Mutating a minibinder against TraF

The surface covered here is a largely hydrophobic patch of strands and flanking loops on TraF, a plasmid transfer protein from Escherichia coli. The binder is an 85-residue miniprotein. Every structure and every effect on binding described here is computed rather than measured.

The target sequence: ARVNTTKSIPVGLYWTSSAPVEKGAYVLFCPPQLGVFDDAKERGYIGAGFCQGGYGYMMKRVLAAKDDAVAVADDGVRVNGELLPLSAPIKADKAGRPLPRYQSNSYTLGNSEVLLMSDVSATSFDGRYFGPINRSQIKTVIRPVITW

The starting binder: LNLEGLSEEQKEISLRMIKILPKVMAEAEQGKLSDETLKLFRKIFGDNFKVEYYFNFIIIKFRAKSGEILELVVAHGPSKKYKNQ

Computed backbone of the complex, before any changes:
Amino acid sequence: ARVNTTKSIPVGLYWTSSAPVEKGAYVLFCPPQLGVFDDAKERGYIGAGFCQGGYGYMMKRVLAAKDDAVAVADDGVRVNGELLPLSAPIKADKAGRPLPRYQSNSYTLGNSEVLLMSDVSATSFDGRYFGPINRSQIKTVIRPVITW
Amino acid sequence: LNLEGLSEEQKEISLRMIKILPKVMAEAEQGKLSDETLKLFRKIFGDNFKVEYYFNFIIIKFRAKSGEILELVVAHGPSKKYKNQ
């Protein structure tokens, strides 16, 4: 039976892989050095680690990439017009601290842009709050062996 | 279950890890692998592996027989010790 947890990607076992970064891939990435990620680290949404800025890796799925149209609104994230499930940003965390309010009219992602999100968690700290990021931040693709 | 594209060593490690995966995930969620689990890891990965703990996954880094450094990721539920609110 599958374990029902509130997490960024399905639980299980993955190997790192040299496969190219494409829509649908699971990835490990370093958060870019921006104030929103300093705040996230202070609040405990991301950990300490070996990324520049002292951040730990994050693990998300590529839900949009080059040539996909992305819009972010209060009701959720749309990719090519389709609302992603569980994607609505919330206004504050459990401690009442405000979360970033990224908003964007539909625009088409460029060559170096990726939208990294969870498609299994409504409470994921991900691209619904900080938008697409540069694909250079991706350290590696990870490929599932067994997940549930 | 997907083992395609993996080396024979990676397949063997994967199958051995699958047998203990629920225990590893439960311990990782609590923020610390038990001594029993680390003993099993020495048999699977050799003596020189390292484990990095993150909010909802761990990374196991080790040297393969080829000499290459490989990384295996165990994704789990949110860690109770790391930043559970």

The binder's third strand pairs with target G12, Y14 and T16, while its first helix lies across target L13, W15 and W148. Each mutant is built on the best design so far, called the reference. Residues belong to the binder unless marked as the target's.

The first mutant changes N to D at position 56 and F to Y at position 62, and its predicted binding resembles that of the reference. Loop residue 56 still only grazes target S8, and tyrosine preserves the second strand's aromatic contact with target W15. Neither mutation is kept.

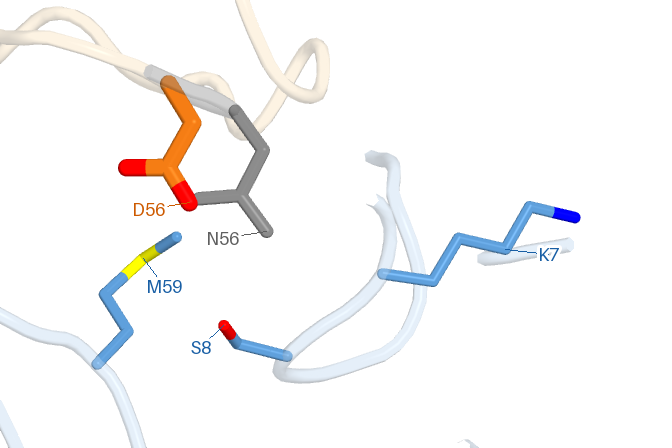
N to D at position 56 near target K7, S8 and M59, with the old side chain gray, the new one orange and target residues blue. The close-ups each come from a single predicted structure, whose polar contacts are dashed; the text follows the consensus of the predictions, so the two can differ.

Changing Q to Y at position 10, L to I at 21, F to L at 57 and Q to H at 85 should make binding far weaker. H85 gains hydrogen bonds to the backbone of target T123, S124 and F125, but the binder shifts, and residue 57 loses target M59. New bonds at the tail apparently cannot offset a disturbed interface.

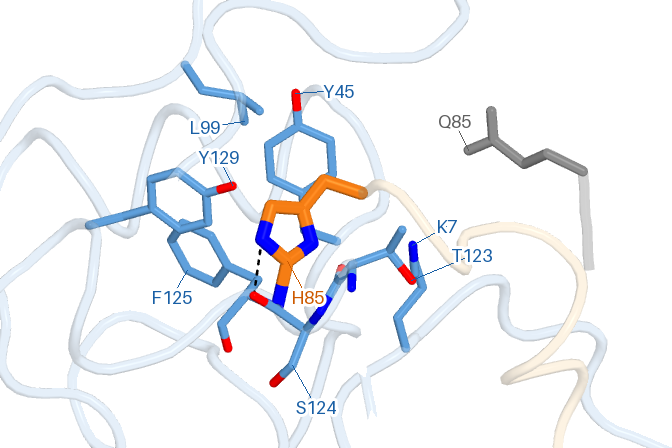
Q to H at position 85 near target K7, Y45, L99, T123, S124, F125 and Y129, with the old binder overlaid on the new pose.

Mutating L to Q at position 21, N to Q at 56, L to F at 72 and V to N at 74 yields a binder predicted to grip less firmly. Q21 and N74 put polar amides against target L13, and M25 loses target W148. Burying amides against a leucine plausibly costs binding, though no mutation is isolated.

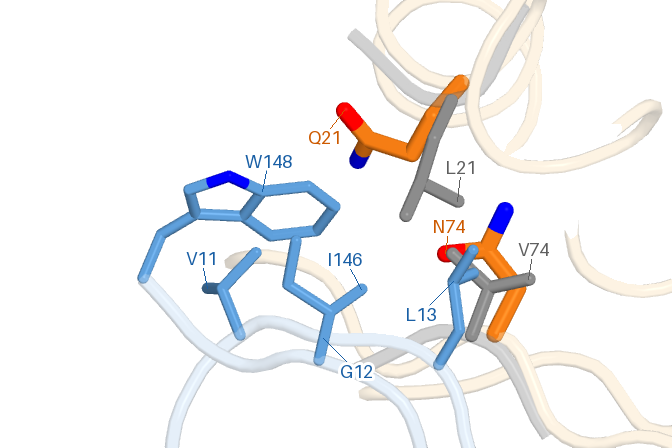
L to Q at position 21 and V to N at 74, near target L13 and W148.

With E to L at position 52 and Q to K at 85, modelled association is on par with the reference. Residue 52 gives up target F50, while K85 hydrogen-bonds to the backbone of target E42. The loss and gain may cancel, and the reference stays.

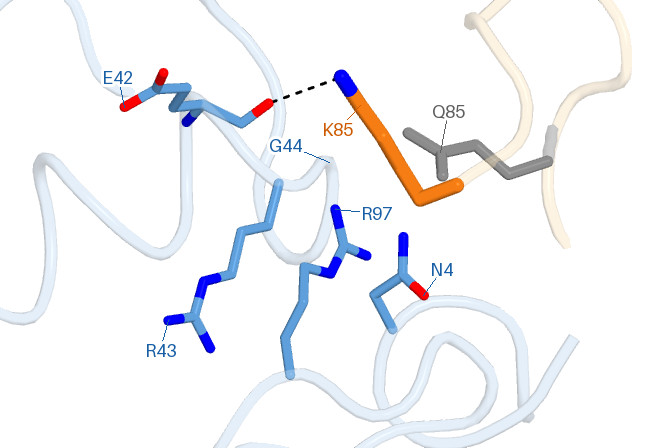
Q to K at position 85 near target E42, R43 and G44, with the old binder overlaid on the new pose.

Predicted binding with L to Y at position 1 and Y to V at 54 resembles that of the reference. The smaller valine keeps target Y57 but loses target G56, while neighbouring F55 settles against target Y45, I46 and G47, perhaps compensating. The starting design remains the reference.

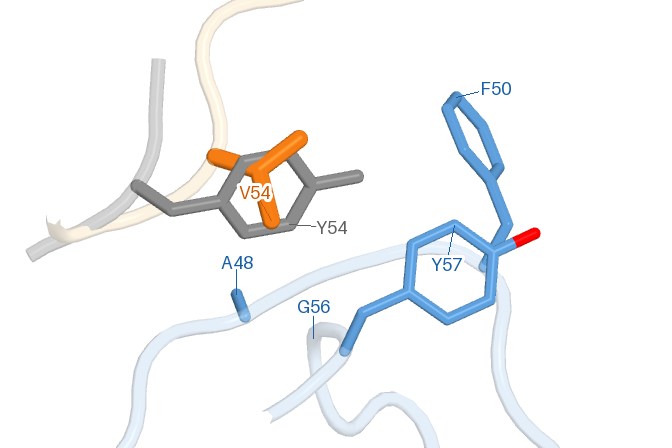
Y to V at position 54, near target G56 and Y57.

Introducing G to E at position 77 and K to Q at 83 should make binding slightly tighter. E77 only skims target T6, K7 and V11, and residue 83 has no lasting contact before or after, so the contacts do not explain the gain. Both mutations enter the reference.

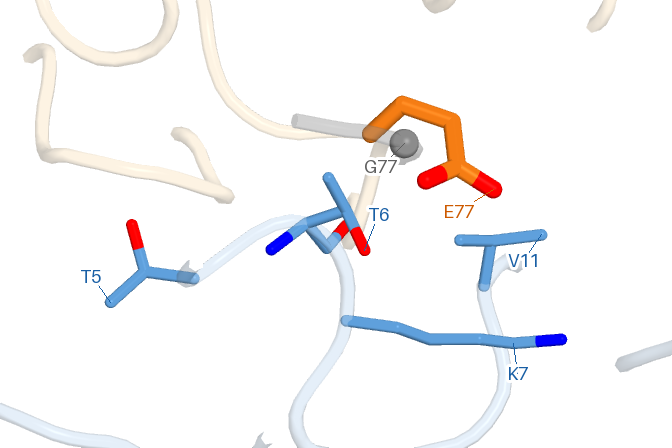
G to E at position 77, near target T6, K7 and V11.

Changing M to Q at position 25 and F to H at 57 yields a binder expected to grip about as firmly. Q25 retains target W148 but loses target V11, and H57 retains target L28 and M59 but loses target Y57. Histidine's flat ring may partly substitute for phenylalanine, helped by a new salt bridge from E77 to target K7. Neither mutation is kept.

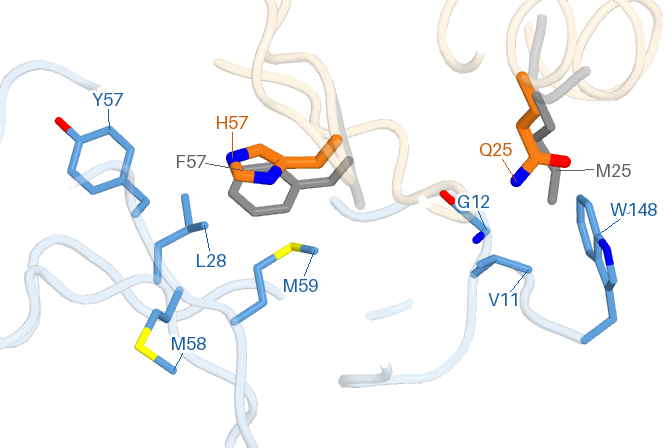
F to H at position 57 and M to Q at 25, near target V11, L28, Y57, M59 and W148.

With I to E at position 13 and F to L at 55, computed association is favored over the reference. Helix residue 13 stays against target W15, while loop residue 55 moves from target T5 to target I46 and G47. Leucine may fit this nonpolar spot better, although the mutations are not separated. This becomes the reference.

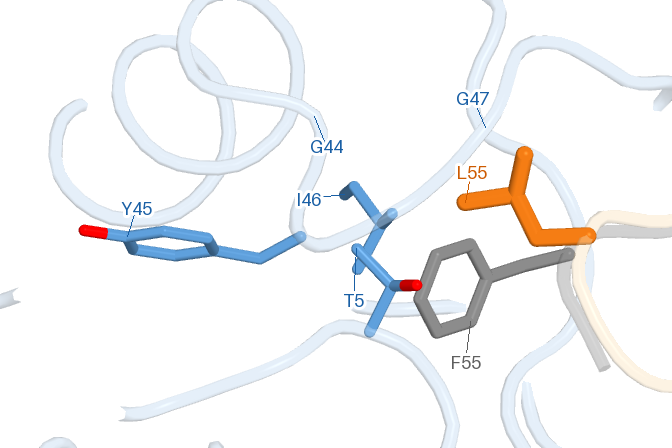
F to L at position 55, near target T5, I46 and G47.

Predicted binding with S to M at position 14 and F to S at 57 trails that of the reference. Methionine cannot reproduce serine's hydrogen bond to target W15, and Q10, E13 and F62 also leave that ring. The small S57 reaches only target M59. Either a disturbed tryptophan site or an underfilled hydrophobic patch could be responsible.

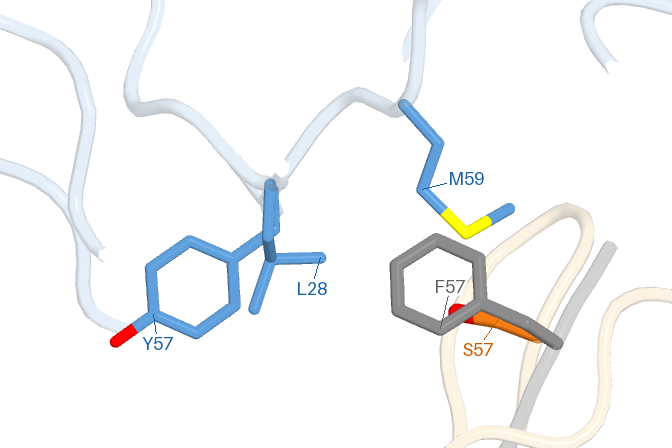
F to S at position 57, near target L28, Y57 and M59.

Mutating L to Y at position 72 and Y to Q at 82 should weaken binding. Y72 still meets target L13 and W15, but E13, S14 and F62 lose their hold on that tryptophan. The bulkier tyrosine may crowd the site, and a new backbone hydrogen bond between Q82 and target T5 seems insufficient compensation.

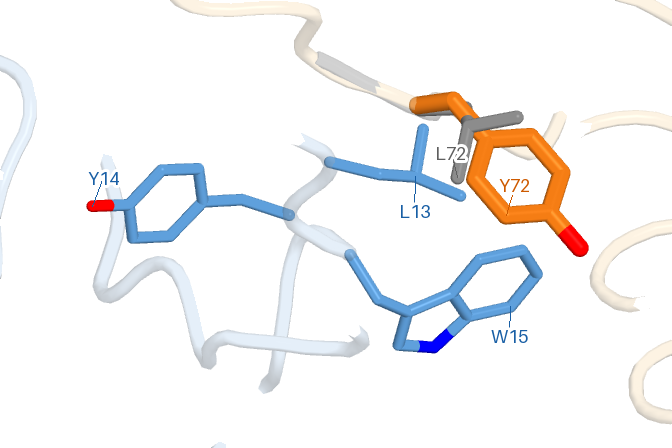
L to Y at position 72, near target L13, Y14 and W15.

Changing L to I at position 21, D to S at 35, L to I at 55 and N to D at 56 yields a binder predicted to grip slightly more firmly. I21 keeps target L13 and W148, S35 stays off the interface, and I55 trades target G47 for target Y45. D56 leaves target T6 and hydrogen-bonds to both the backbone and side chain of target S8, suitable partners for a carboxylate. All four mutations carry forward, with the credit unresolved.

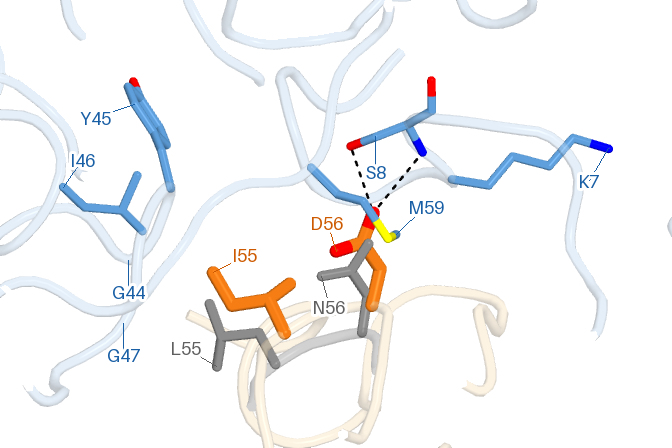
L to I at position 55 and N to D at 56, near target S8, Y45 and I46.

With F to I at position 62 and E to A at 71, modelled association is strongly disfavored relative to the reference. Residue 62 loses target W15. Residue 71 loses its salt bridge to target K139 and pairs its backbone with target Y14 instead of target T16, as the binder adopts a different pose. Backbone pairing is not very sequence-specific, so the original side chains probably help keep the strands aligned.

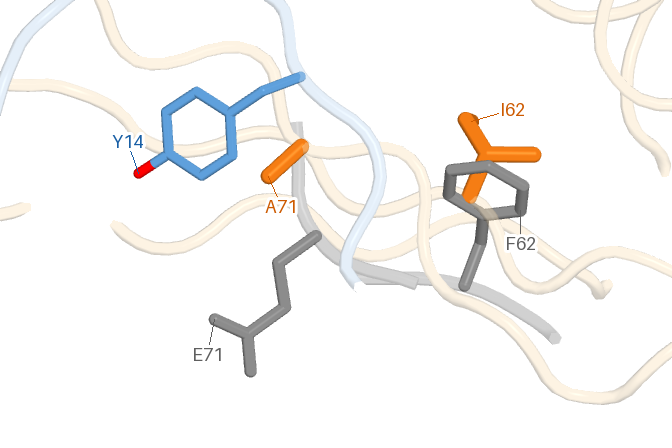
E to A at position 71 and F to I at 62, with target Y14 and the old binder overlaid on the new pose.

Predicted binding with F to M at position 57, E to Y at 71, V to Q at 73 and E to W at 77 falls far behind the reference. The strand slips: residue 71 again pairs with target Y14, and residue 73 moves from there to target G12. Residue 57 abandons its hydrophobic patch for target K7. Both mutants lacking E71 lose the strand alignment, which implicates that glutamate without isolating it.

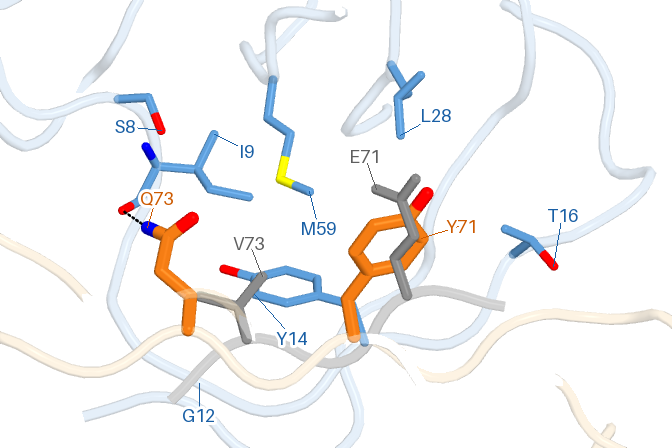
V to Q at position 73 and E to Y at 71, near target G12, Y14 and T16, with the old binder overlaid on the new pose.

Introducing E to I at position 13, M to Q at 25, S to D at 35 and I to L at 55 should leave binding about the same. I13 keeps target W15, Q25 again retains only target W148, and L55 sits more loosely by target Y45 and I46. These positions seem tolerant, and the reference stands.

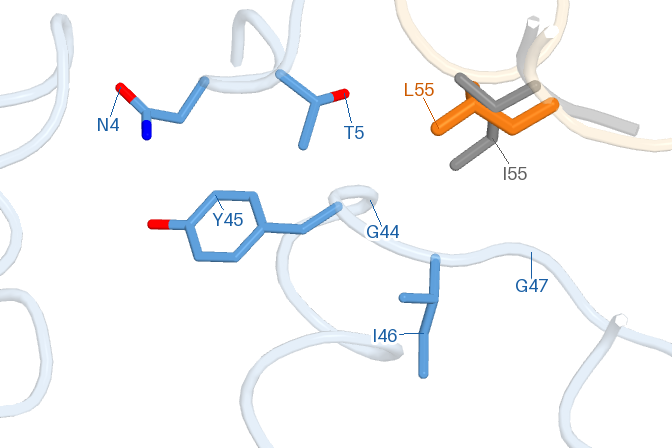
I to L at position 55, near target G44, Y45 and I46.

Mutating E to K at position 4 and E to L at 77 yields a binder expected to hold about as firmly. K4 merely brushes target R143. L77 rests against target K7 while P78 loses it, possibly an even exchange. Neither mutation is kept.

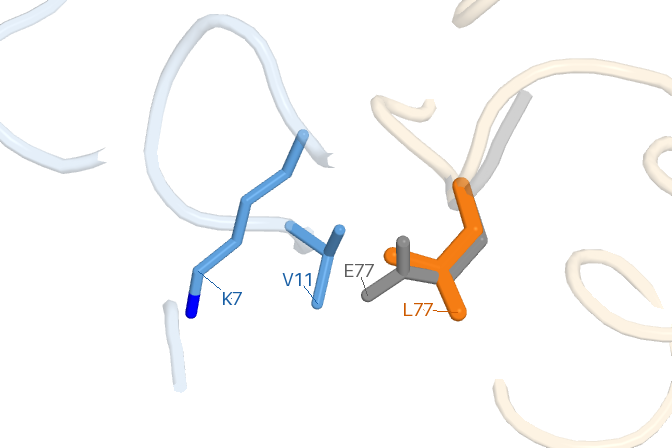
E to L at position 77, near target K7 and V11.

With E to I at position 13 and I to L at 21, computed association is on par with the reference, which stays. Both restored residues keep their partners, and L21 adds target G12. This suggests that the earlier gains owed little to these helix positions.

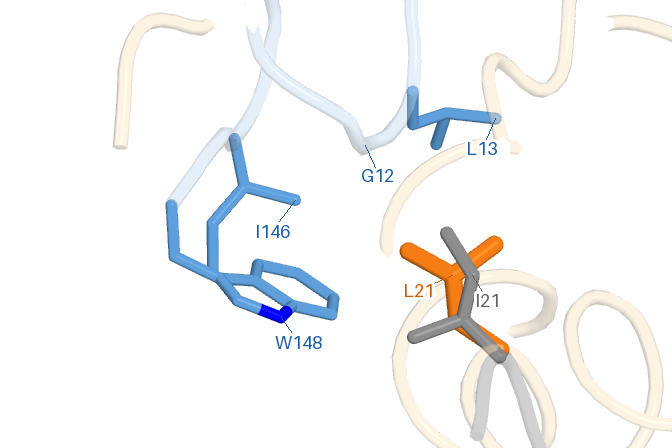
I to L at position 21, near target G12, L13 and W148.

Predicted binding with E to I at position 13 and I to N at 55 resembles that of the reference. Residue 13 still touches target W15. N55 replaces packing against target Y45 and I46 with a hydrogen bond to the backbone of target G44, apparently a comparable interaction. Neither mutation is kept.

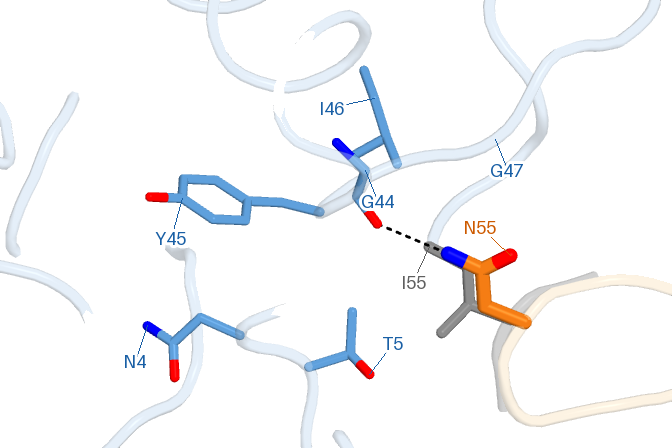
I to N at position 55, near target G44, Y45 and I46.

The best design overall carries E13, I21, S35, I55, D56, E77 and Q83. Although no single step is large, together they give far better predicted binding than the start.

Its sequence: LNLEGLSEEQKEESLRMIKIIPKVMAEAEQGKLSSETLKLFRKIFGDNFKVEYYIDFIIIKFRAKSGEILELVVAHEPSKKYQNQ

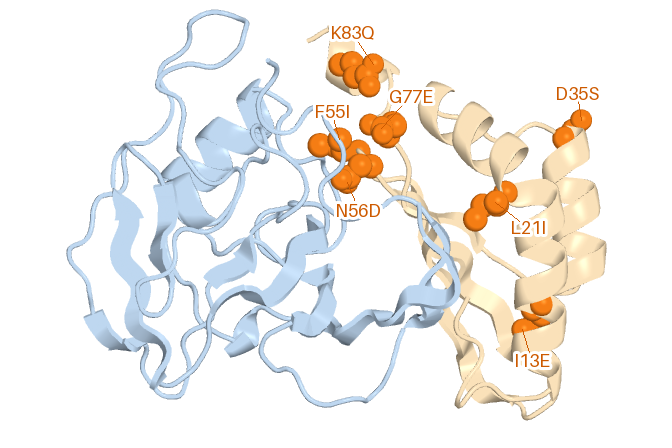
The final complex, with the target pale blue, the binder pale orange and side chains that differ from the start as orange spheres.

The predictions favor a binder whose residues 71, 73 and 75 pair with target T16, Y14 and G12, with a glutamate at 71 reaching target K139. Around target W15, they favor a small hydrogen-bonding serine at 14, an aromatic ring at 62 and leucine at 72. Position 57 does best with a ring against target L28 and M59, and position 21 with leucine or isoleucine against target L13 and W148. At the more permissive rim, leucine, isoleucine or asparagine serves at 55, and aspartate at 56 can engage target S8.

Because the mutations come in groups, the warnings are inferences too. The predictions argue against replacing E71, adding bulk at 14 or 72, removing the rings at 57 or 62, placing polar amides against target L13, and gaining contacts at the tail at the expense of the central interface.